# Designing a minibinder for a Bacteroidota deaminase

The target is a CMP/dCMP-type deaminase domain-containing protein from Bacteroidota.

Target sequence: MTDHGYFLKKALEVAKRSLDKGNLPFGCIMTGPDDIILLEGENTVITDQNRIAHCEINLIRQLSSEVDLHFLEHCTLYASTEPCAMCAGAIFWSGIGTVVYALGKDAYHHIAGTCDPAHRLDMPVRRLLEQGGRSMTVLGPLLEEEAIACYEKWTGEKR

Starting binder: SLEEAIERYKEVIGRLNPVLGKYEAEEEPSETARRFYNDYKKVRALMKRNLAKAQRDLAAQRAQ

A model of the two together, with the target as the first chain:
Amino acid sequence: MTDHGYFLKKALEVAKRSLDKGNLPFGCIMTGPDDIILLEGENTVITDQNRIAHCEINLIRQLSSEVDLHFLEHCTLYASTEPCAMCAGAIFWSGIGTVVYALGKDAYHHIAGTCDPAHRLDMPVRRLLEQGGRSMTVLGPLLEEEAIACYEKWTGEKR
Amino acid sequence: SLEEAIERYKEVIGRLNPVLGKYEAEEEPSETARRFYNDYKKVRALMKRNLAKAQRDLAAQRAQ
């Protein structure tokens, strides 16, 4: 049985790298059918000066369409924080079959100080992916206390 | 950094080599196992291509 907690902790380590470089504290990994880490994605919104350079986008851009959809439907993306609607759409089109996330978006916004509706794109990842034409597995939130601990020294967005 | 990307690609290739060896040793693989083997080979080829590009980019960066 796959240890989702182990891999979520790896995604949190990637998120810490993003934060240490001055980006937003988001990270993700993708595992294959044999629970082998194949890809990592850091948030690079600040360092790339690109507002859509989310960790999930950066990860998925590394995939080649040469890789069979059958393989990808047995892959899992582990995200430190619940993917936004943009990233959920990218995950859907990528062919990845399972999404697991640690910190939920509401909890993130409370920590980040971004509760103002103008700064939120509120769409639960599970609800959005359920509208898609292929079956996907969504797990989360998980390990929220450990995810929250990663933000202890972070001063949030727009402080 | 290019150095970090190079290390990450090498690590993934290192993980893929024994996995591919395991598939290659299977005498009577299922259809699923054969398809995963072929796709793991594609992933390794992708990582090798990305590694080579990152190494070229690093060399170019250092020449400036």

Every structure and every verdict on binding here comes from computation, not measurement.

## Design 1: R35H+Y40F+V43I

Q: How does R35H+Y40F+V43I, in the binder's second helix, compare with the starting design, the first incumbent?

A: Predicted binding is reduced. His35 loses arginine's salt bridge to the target's Asp68. Phe40, lacking tyrosine's hydroxyl, gives up both hydrogen bonds to the target's Asp34, while Ile43 adds contact with target Leu38. The lost polar bonds may explain the drop, but no mutation is isolated.

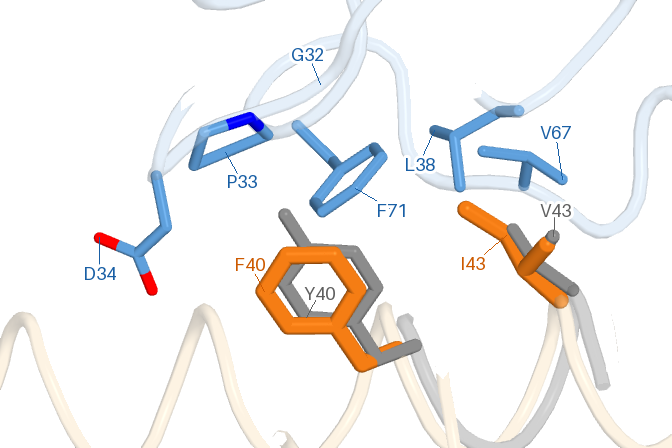
Y40F and V43I near target Pro33, Asp34, Leu38, Val67 and Phe71, with old side chains gray, new ones orange and target residues blue. The close-ups each come from a single predicted structure, whose polar contacts are dashed; the text goes by what most predictions agree on, which may be fewer bonds.

## Design 2: F36Y

Q: What does F36Y, which adds a hydroxyl to a ring in the second helix, do?

A: Predicted affinity falls. Phe36 nestles against the target's Pro33, His70, Phe71 and His74. Tyr36 hydrogen-bonds to His74 but keeps only Pro33 as a packing partner, suggesting that the new bond cannot repay the lost fit.

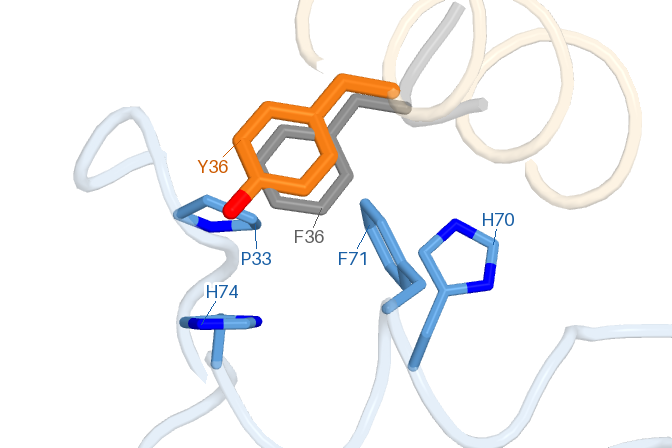
F36Y beside target Pro33, His70, Phe71 and His74.

## Design 3: E4S+V12A+R35Y

Q: How does E4S+V12A+R35Y, spanning both helices, fare?

A: The combination is computed to be unfavorable. In the first helix, Ser4 drops the salt bridge to target Lys21, and the smaller Ala12 only grazes target Leu38. Tyr35 cannot replace arginine's charge pairing with target Asp68 and finds no lasting partner. Any of these losses could contribute.

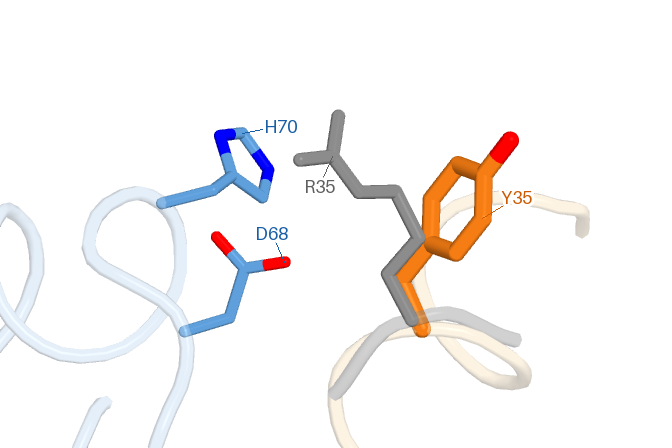
R35Y with target Asp68 and His70.

## Design 4: E4D+R8T+Y23E

Q: What follows from E4D+R8T+Y23E, all in the first helix?

A: Predicted affinity decreases sharply. Asp4 preserves the salt bridge to target Lys21, but Thr8 hardly reaches target Glu40, which arginine lay against. Glu23 loses tyrosine's hydrogen bond and packing with target Asp34. An acid may be unwelcome near that aspartate, though its share of the drop is unknown.

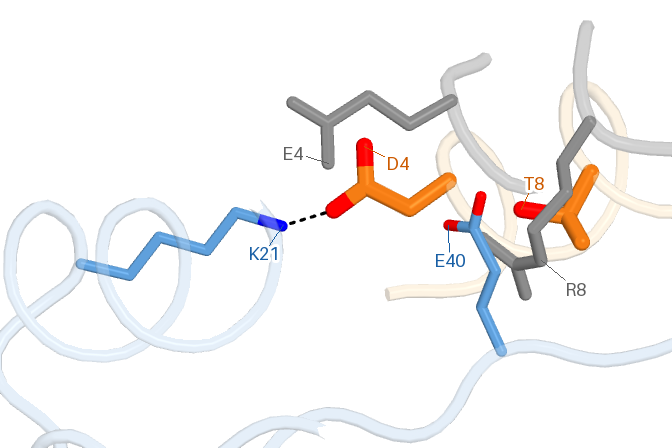
E4D and R8T with target Lys21 and Glu40.

## Design 5: F36R+D39W+A63R

Q: Where does F36R+D39W+A63R, in the second helix, leave the binder?

A: Predicted binding is reduced. Arg36 trades all of phenylalanine's packing for a salt bridge to target Asp34. Trp39 lies against target Asp68, His70 and Phe71 but loses aspartate's backbone hydrogen bond to Asp68. Position 63 has no stable target contact either way. The new contacts apparently fail to cover the losses.

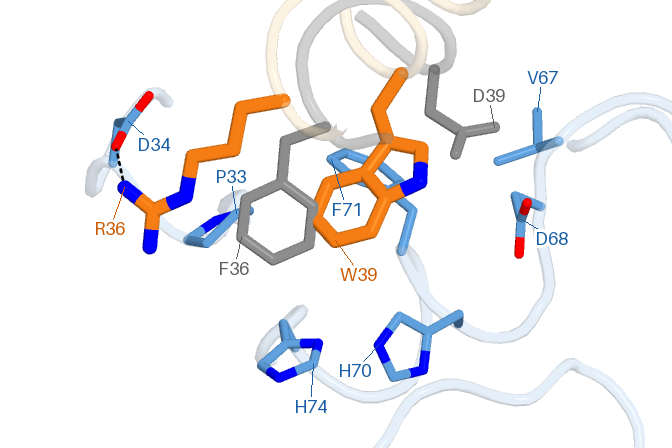
D39W and F36R among target Pro33, Asp34, Asp68, His70, Phe71 and His74.

## Design 6: Y40K

Q: What happens with Y40K, an exchange of a ring for a positive charge?

A: Predicted affinity falls steeply, and the binder cannot be placed reliably on the target. Tyr40 packs against target Pro33, Asp34, Leu38 and Phe71 and hydrogen-bonds to both the backbone and side chain of Asp34. A flexible lysine probably cannot reproduce that mix, even with an opposite charge nearby.

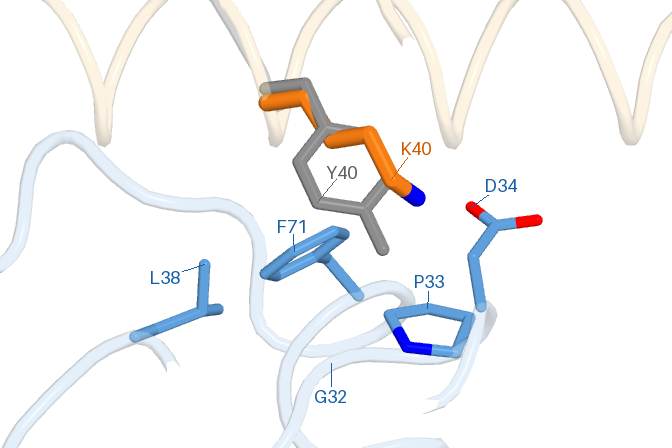
Y40K, laid onto the earlier design's pose, with target Pro33, Asp34, Leu38 and Phe71.

## Design 7: D39S

Q: What is the effect of D39S in the second helix?

A: Predicted binding is improved, and this design becomes the incumbent. Asp39 hydrogen-bonds to the backbone of target Asp68, but also brings two negative charges close together. Small, neutral Ser39 simply rests on target Phe71. Relief of repulsion plausibly outweighs losing that bond and the salt bridge from binder Arg49 to target Glu66.

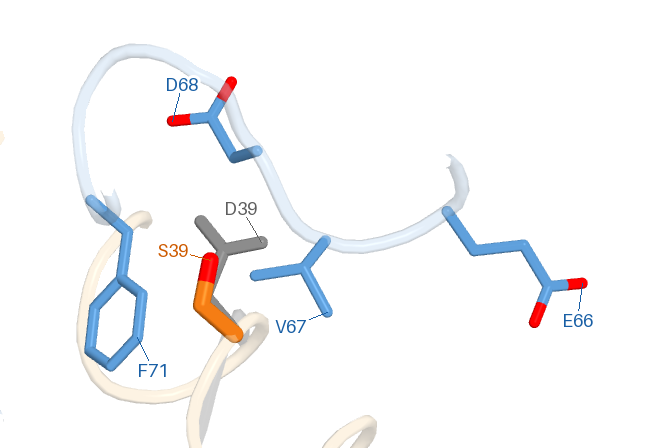
D39S near target Glu66, Val67, Asp68 and Phe71.

## Design 8: F36W

Q: With Ser39 now in place, how does the larger ring of F36W perform?

A: It is computed to be unfavorable. Trp36 touches the same target residues as phenylalanine: Pro33, His70, Phe71 and His74. Nearby, binder Arg35 loses its salt bridge to target Asp68, while binder Ser39 and Lys42 gain bonds to it. The extra bulk may disturb the fit, but the contacts offer no clear explanation.

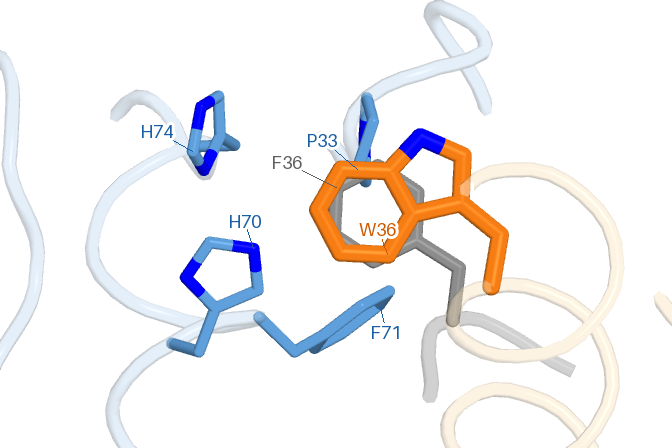
F36W against target Pro33, His70, Phe71 and His74.

## Design 9: V43F

Q: What comes of V43F, which enlarges a nonpolar side chain in the second helix?

A: Predicted binding is essentially unchanged, so the incumbent stays. Val43 only brushes target Leu38, Val67 and Phe71, whereas Phe43 packs against those and Met30, Leu39 and Leu63. Meanwhile, binder Lys42 lets go of target Glu66. The hydrophobic patch accepts a ring, but more contact brings no net predicted gain.

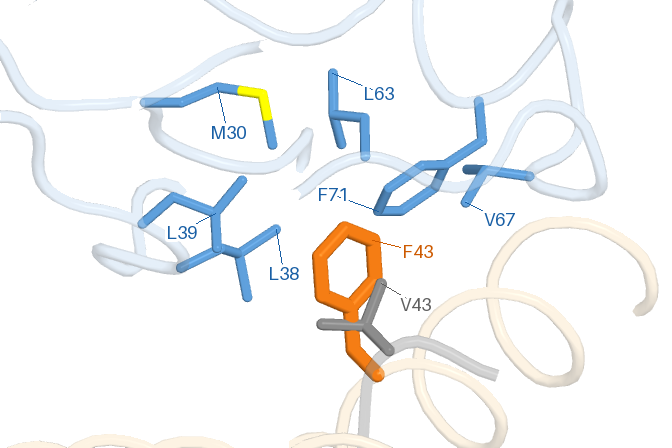
V43F among target Met30, Leu38, Leu39, Leu63, Val67 and Phe71.

## Design 10: R8S+R35K+F36Q

Q: How does R8S+R35K+F36Q compare with the incumbent?

A: Predicted affinity decreases. Ser8 loses the salt bridge that Arg8 makes to target Glu40 in the incumbent. Lys35, although still positive, does not maintain the one to target Asp68. Polar Gln36 merely skims target Pro33 and Asp34, so the missing aromatic packing is a likely contributor.

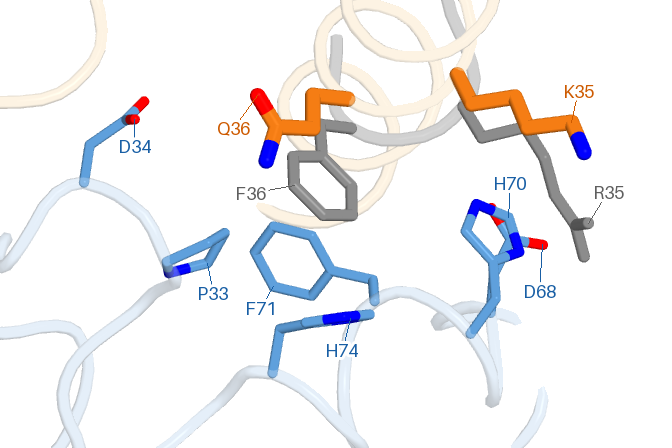
F36Q and R35K with target Pro33, Asp34, Asp68, His70, Phe71 and His74.

## Design 11: L16G

Q: What does L16G, which removes a side chain from the first helix, do?

A: Predicted binding is greatly reduced. Leu16 covers Ile36 and Leu38 on the target, while glycine makes no lasting contact, and binder Arg15 loses its hydrogen bond to the backbone of target Ile37. Both the lost hydrophobic packing and glycine's tendency to loosen helices could be responsible.

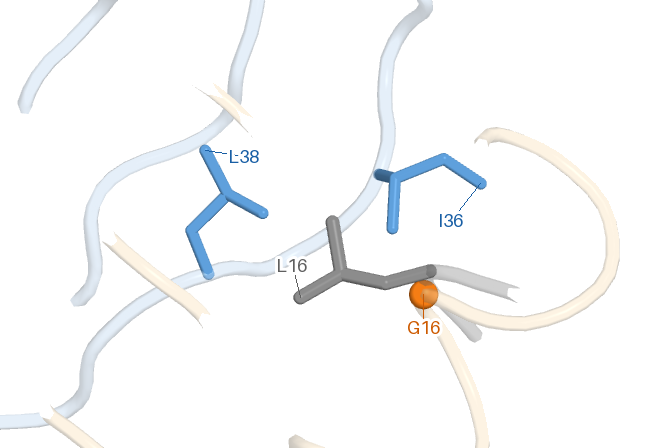
L16G beside target Ile36 and Leu38.

## Design 12: V19L

Q: One helical turn along, what is the result of V19L?

A: Predicted affinity holds about level, and the incumbent is kept. Leu19 sits on target Asp34 and Ile36 just as valine does, although binder Arg35 loses its salt bridge to target Asp68. Either aliphatic side chain seems adequate here.

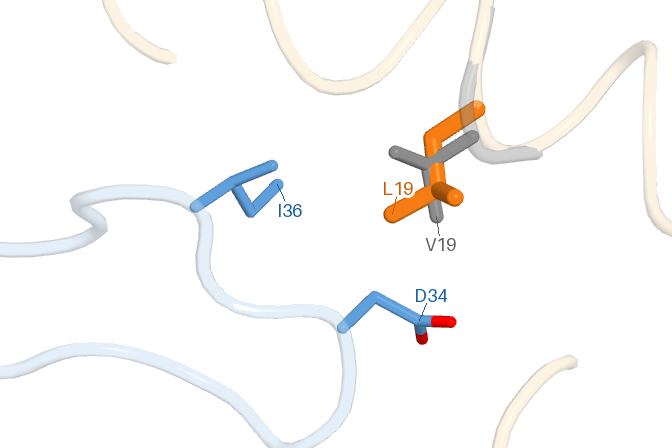
V19L against target Asp34 and Ile36.

## Design 13: Y40R

Q: How does the binder respond to Y40R?

A: Predicted affinity falls a long way, and no dependable binding arrangement emerges. In the incumbent, Tyr40 touches target Pro33, Ile36, Leu38 and Phe71 and hydrogen-bonds to Asp34. Arginine can donate hydrogen bonds but, like lysine, probably suits these largely nonpolar surroundings poorly.

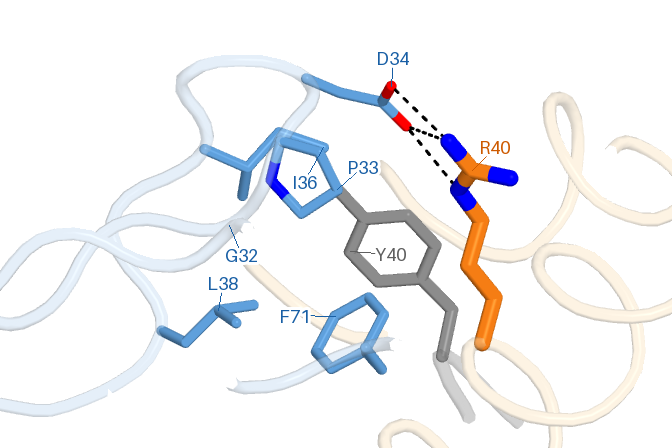
Y40R, laid out with target Pro33, Asp34, Ile36, Leu38 and Phe71.

## Design 14: R15Y+F36S+S39A

Q: What does R15Y+F36S+S39A do across the two helices?

A: It is computed to be strongly unfavorable. Tyr15 exchanges the hydrogen bond to target Ile37's backbone for one to target Asp34, and Ala39 still touches target Phe71. Ser36 retains none of phenylalanine's contacts. The binder shifts, pulling its Leu16 off target Ile36 and Leu38. Losing the ring at 36 is a plausible cause, though not isolated.

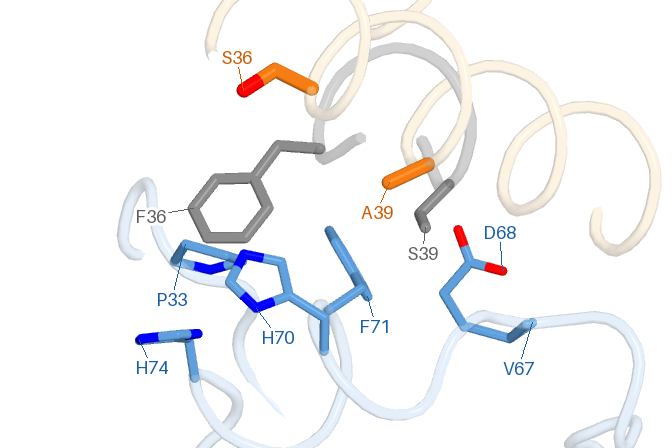
F36S and S39A near target Pro33, Asp68, His70, Phe71 and His74.

## Design 15: S39K

Q: What happens when S39K puts a positive charge near the target's Asp68?

A: Predicted affinity decreases drastically, leaving no trustworthy model of the complex. Serine fits against target Phe71, where a long, charged lysine may be hard to accommodate. Reversing the original aspartate's charge does not have the same effect as removing it.

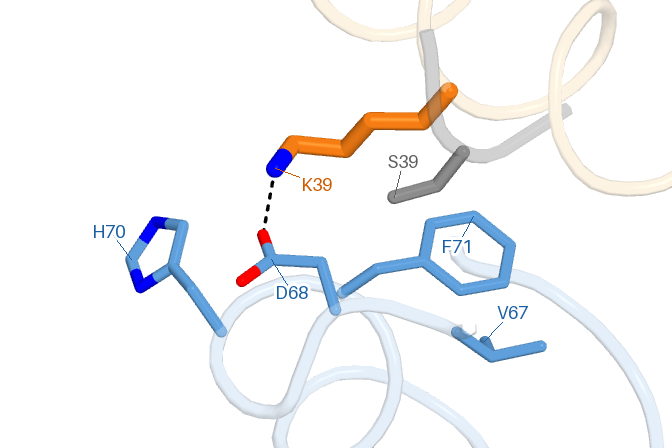
S39K with target Val67, Asp68, His70 and Phe71.

## Design 16: E4L+R8E+F36H

Q: How does E4L+R8E+F36H fare?

A: Predicted binding is much reduced. Leu4 loses the salt bridge to target Lys21. Glu8 pairs with target Arg17 but sits near the like-charged Glu40, reversing arginine's attraction and repulsion. His36 packs only on target Pro33, suggesting that a smaller, polar ring is a poor substitute, though the three effects cannot be separated.

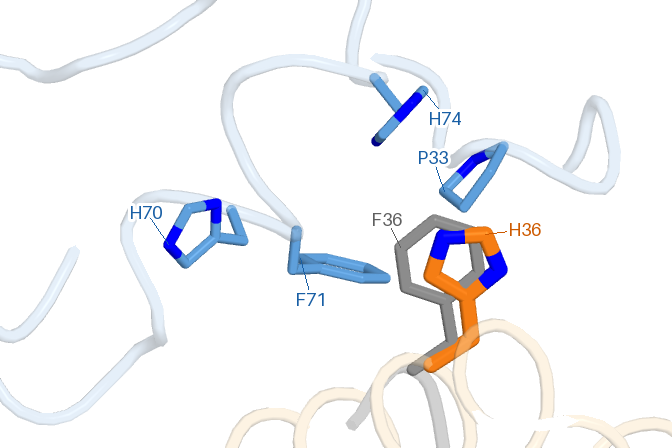
F36H beside target Pro33, His70, Phe71 and His74.

## Design 17: R8Q

Q: What does neutralizing a first-helix charge with R8Q do?

A: Predicted binding is about the same, and the incumbent stands. Arg8 forms a salt bridge with target Glu40 but lies close to the positive target Arg17. Gln8 just rests against Glu40, so giving up both attraction and repulsion may roughly cancel out.

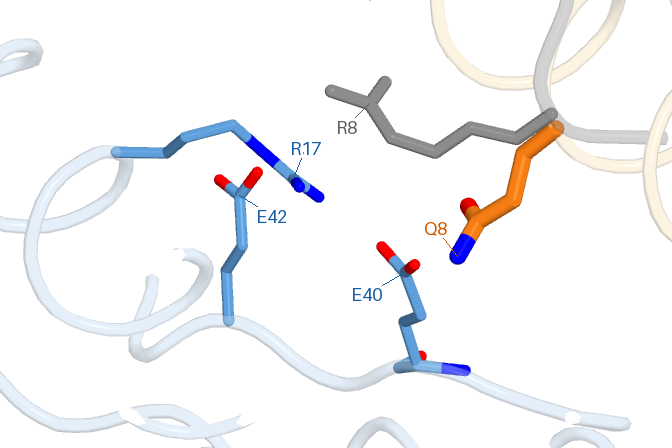
R8Q near target Arg17, Glu40 and Glu42.

## Design 18: R15G+L16W+R49F

Q: What is the outcome of R15G+L16W+R49F?

A: Predicted affinity falls. Gly15 loses the hydrogen bond to target Ile37's backbone, but Trp16 supplies one while still covering target Ile36 and Leu38. Phe49 gives up only a faint contact with target Glu66, and binder Glu4 parts from target Lys21. These contacts do not clearly explain the drop; glycine may weaken the helix.

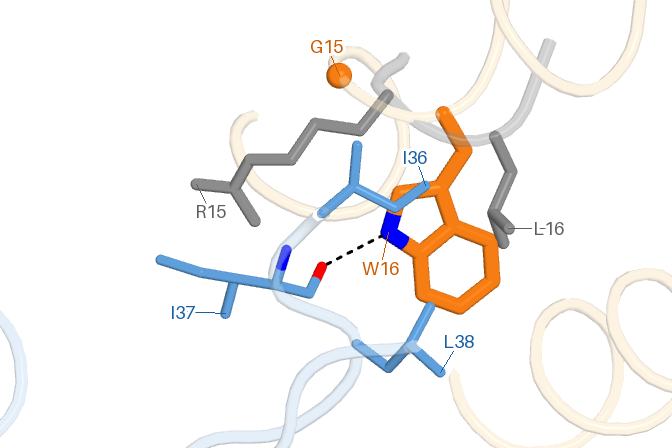
L16W and R15G with target Ile36, Ile37 and Leu38.

## Design 19: R15D+V19L+K42W

Q: How does R15D+V19L+K42W compare with the incumbent?

A: Predicted affinity rises, making this the new incumbent. Trp42 replaces lysine's backbone hydrogen bond to target Glu66 with packing on target Leu63, Ser64 and Val67, a surface that plausibly suits a broad ring. Asp15 leaves target Ile37's backbone and rests on Ile36, while Leu19 keeps valine's partners.

Elsewhere, binder Thr32 gains a hydrogen bond to target His70, and binder Glu4, Val12 and Leu16 lose contacts. V19L alone makes little difference, which points toward the other mutations without singling out either.

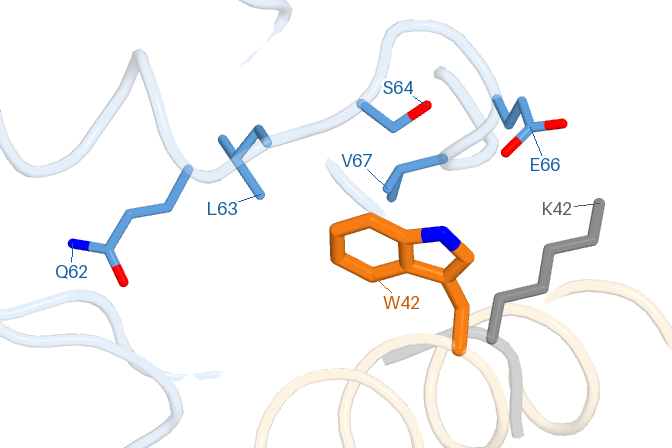
K42W near target Gln62, Leu63, Ser64, Glu66 and Val67.

## What the target wants from a binder

The best design overall is Design 19, which carries R15D+V19L+D39S+K42W. Its modelled interface is confident, and its predicted binding is much improved over the start.

Final binder: SLEEAIERYKEVIGDLNPLLGKYEAEEEPSETARRFYNSYKWVRALMKRNLAKAQRDLAAQRAQ

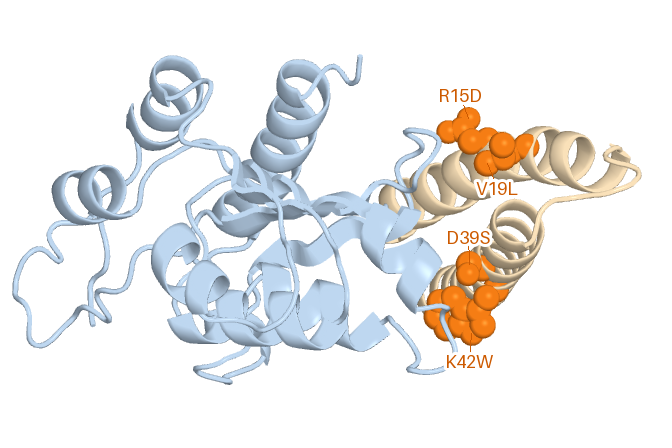
The final complex, with the target pale blue, the binder pale orange and side chains that differ from the start as orange spheres.

The predictions favor two aromatic anchors on the binder's second helix. Phe36 fits target Pro33, His70, Phe71 and His74, where even tyrosine and tryptophan do less well. Tyr40 combines nonpolar packing with hydrogen bonds to target Asp34. At binder position 39, small, neutral serine is preferred to aspartate or lysine.

Around this core, the predictions support keeping binder Arg35 by target Asp68, Tyr23 by target Asp34, and Trp42 on target Leu63, Ser64 and Val67, although the evidence for each comes from combined mutations. Binder position 16 favors leucine over glycine, even though its contacts fade in the final model. There is more freedom at binder positions 8 (arginine or glutamine), 19 (valine or leucine) and 43 (valine or phenylalanine).

The changes to avoid, by these predictions, are a positive side chain at binder position 40, lysine at 39, glycine at 16 and replacement of Phe36. Extra contacts or a nearby opposite charge do not by themselves ensure better predicted binding.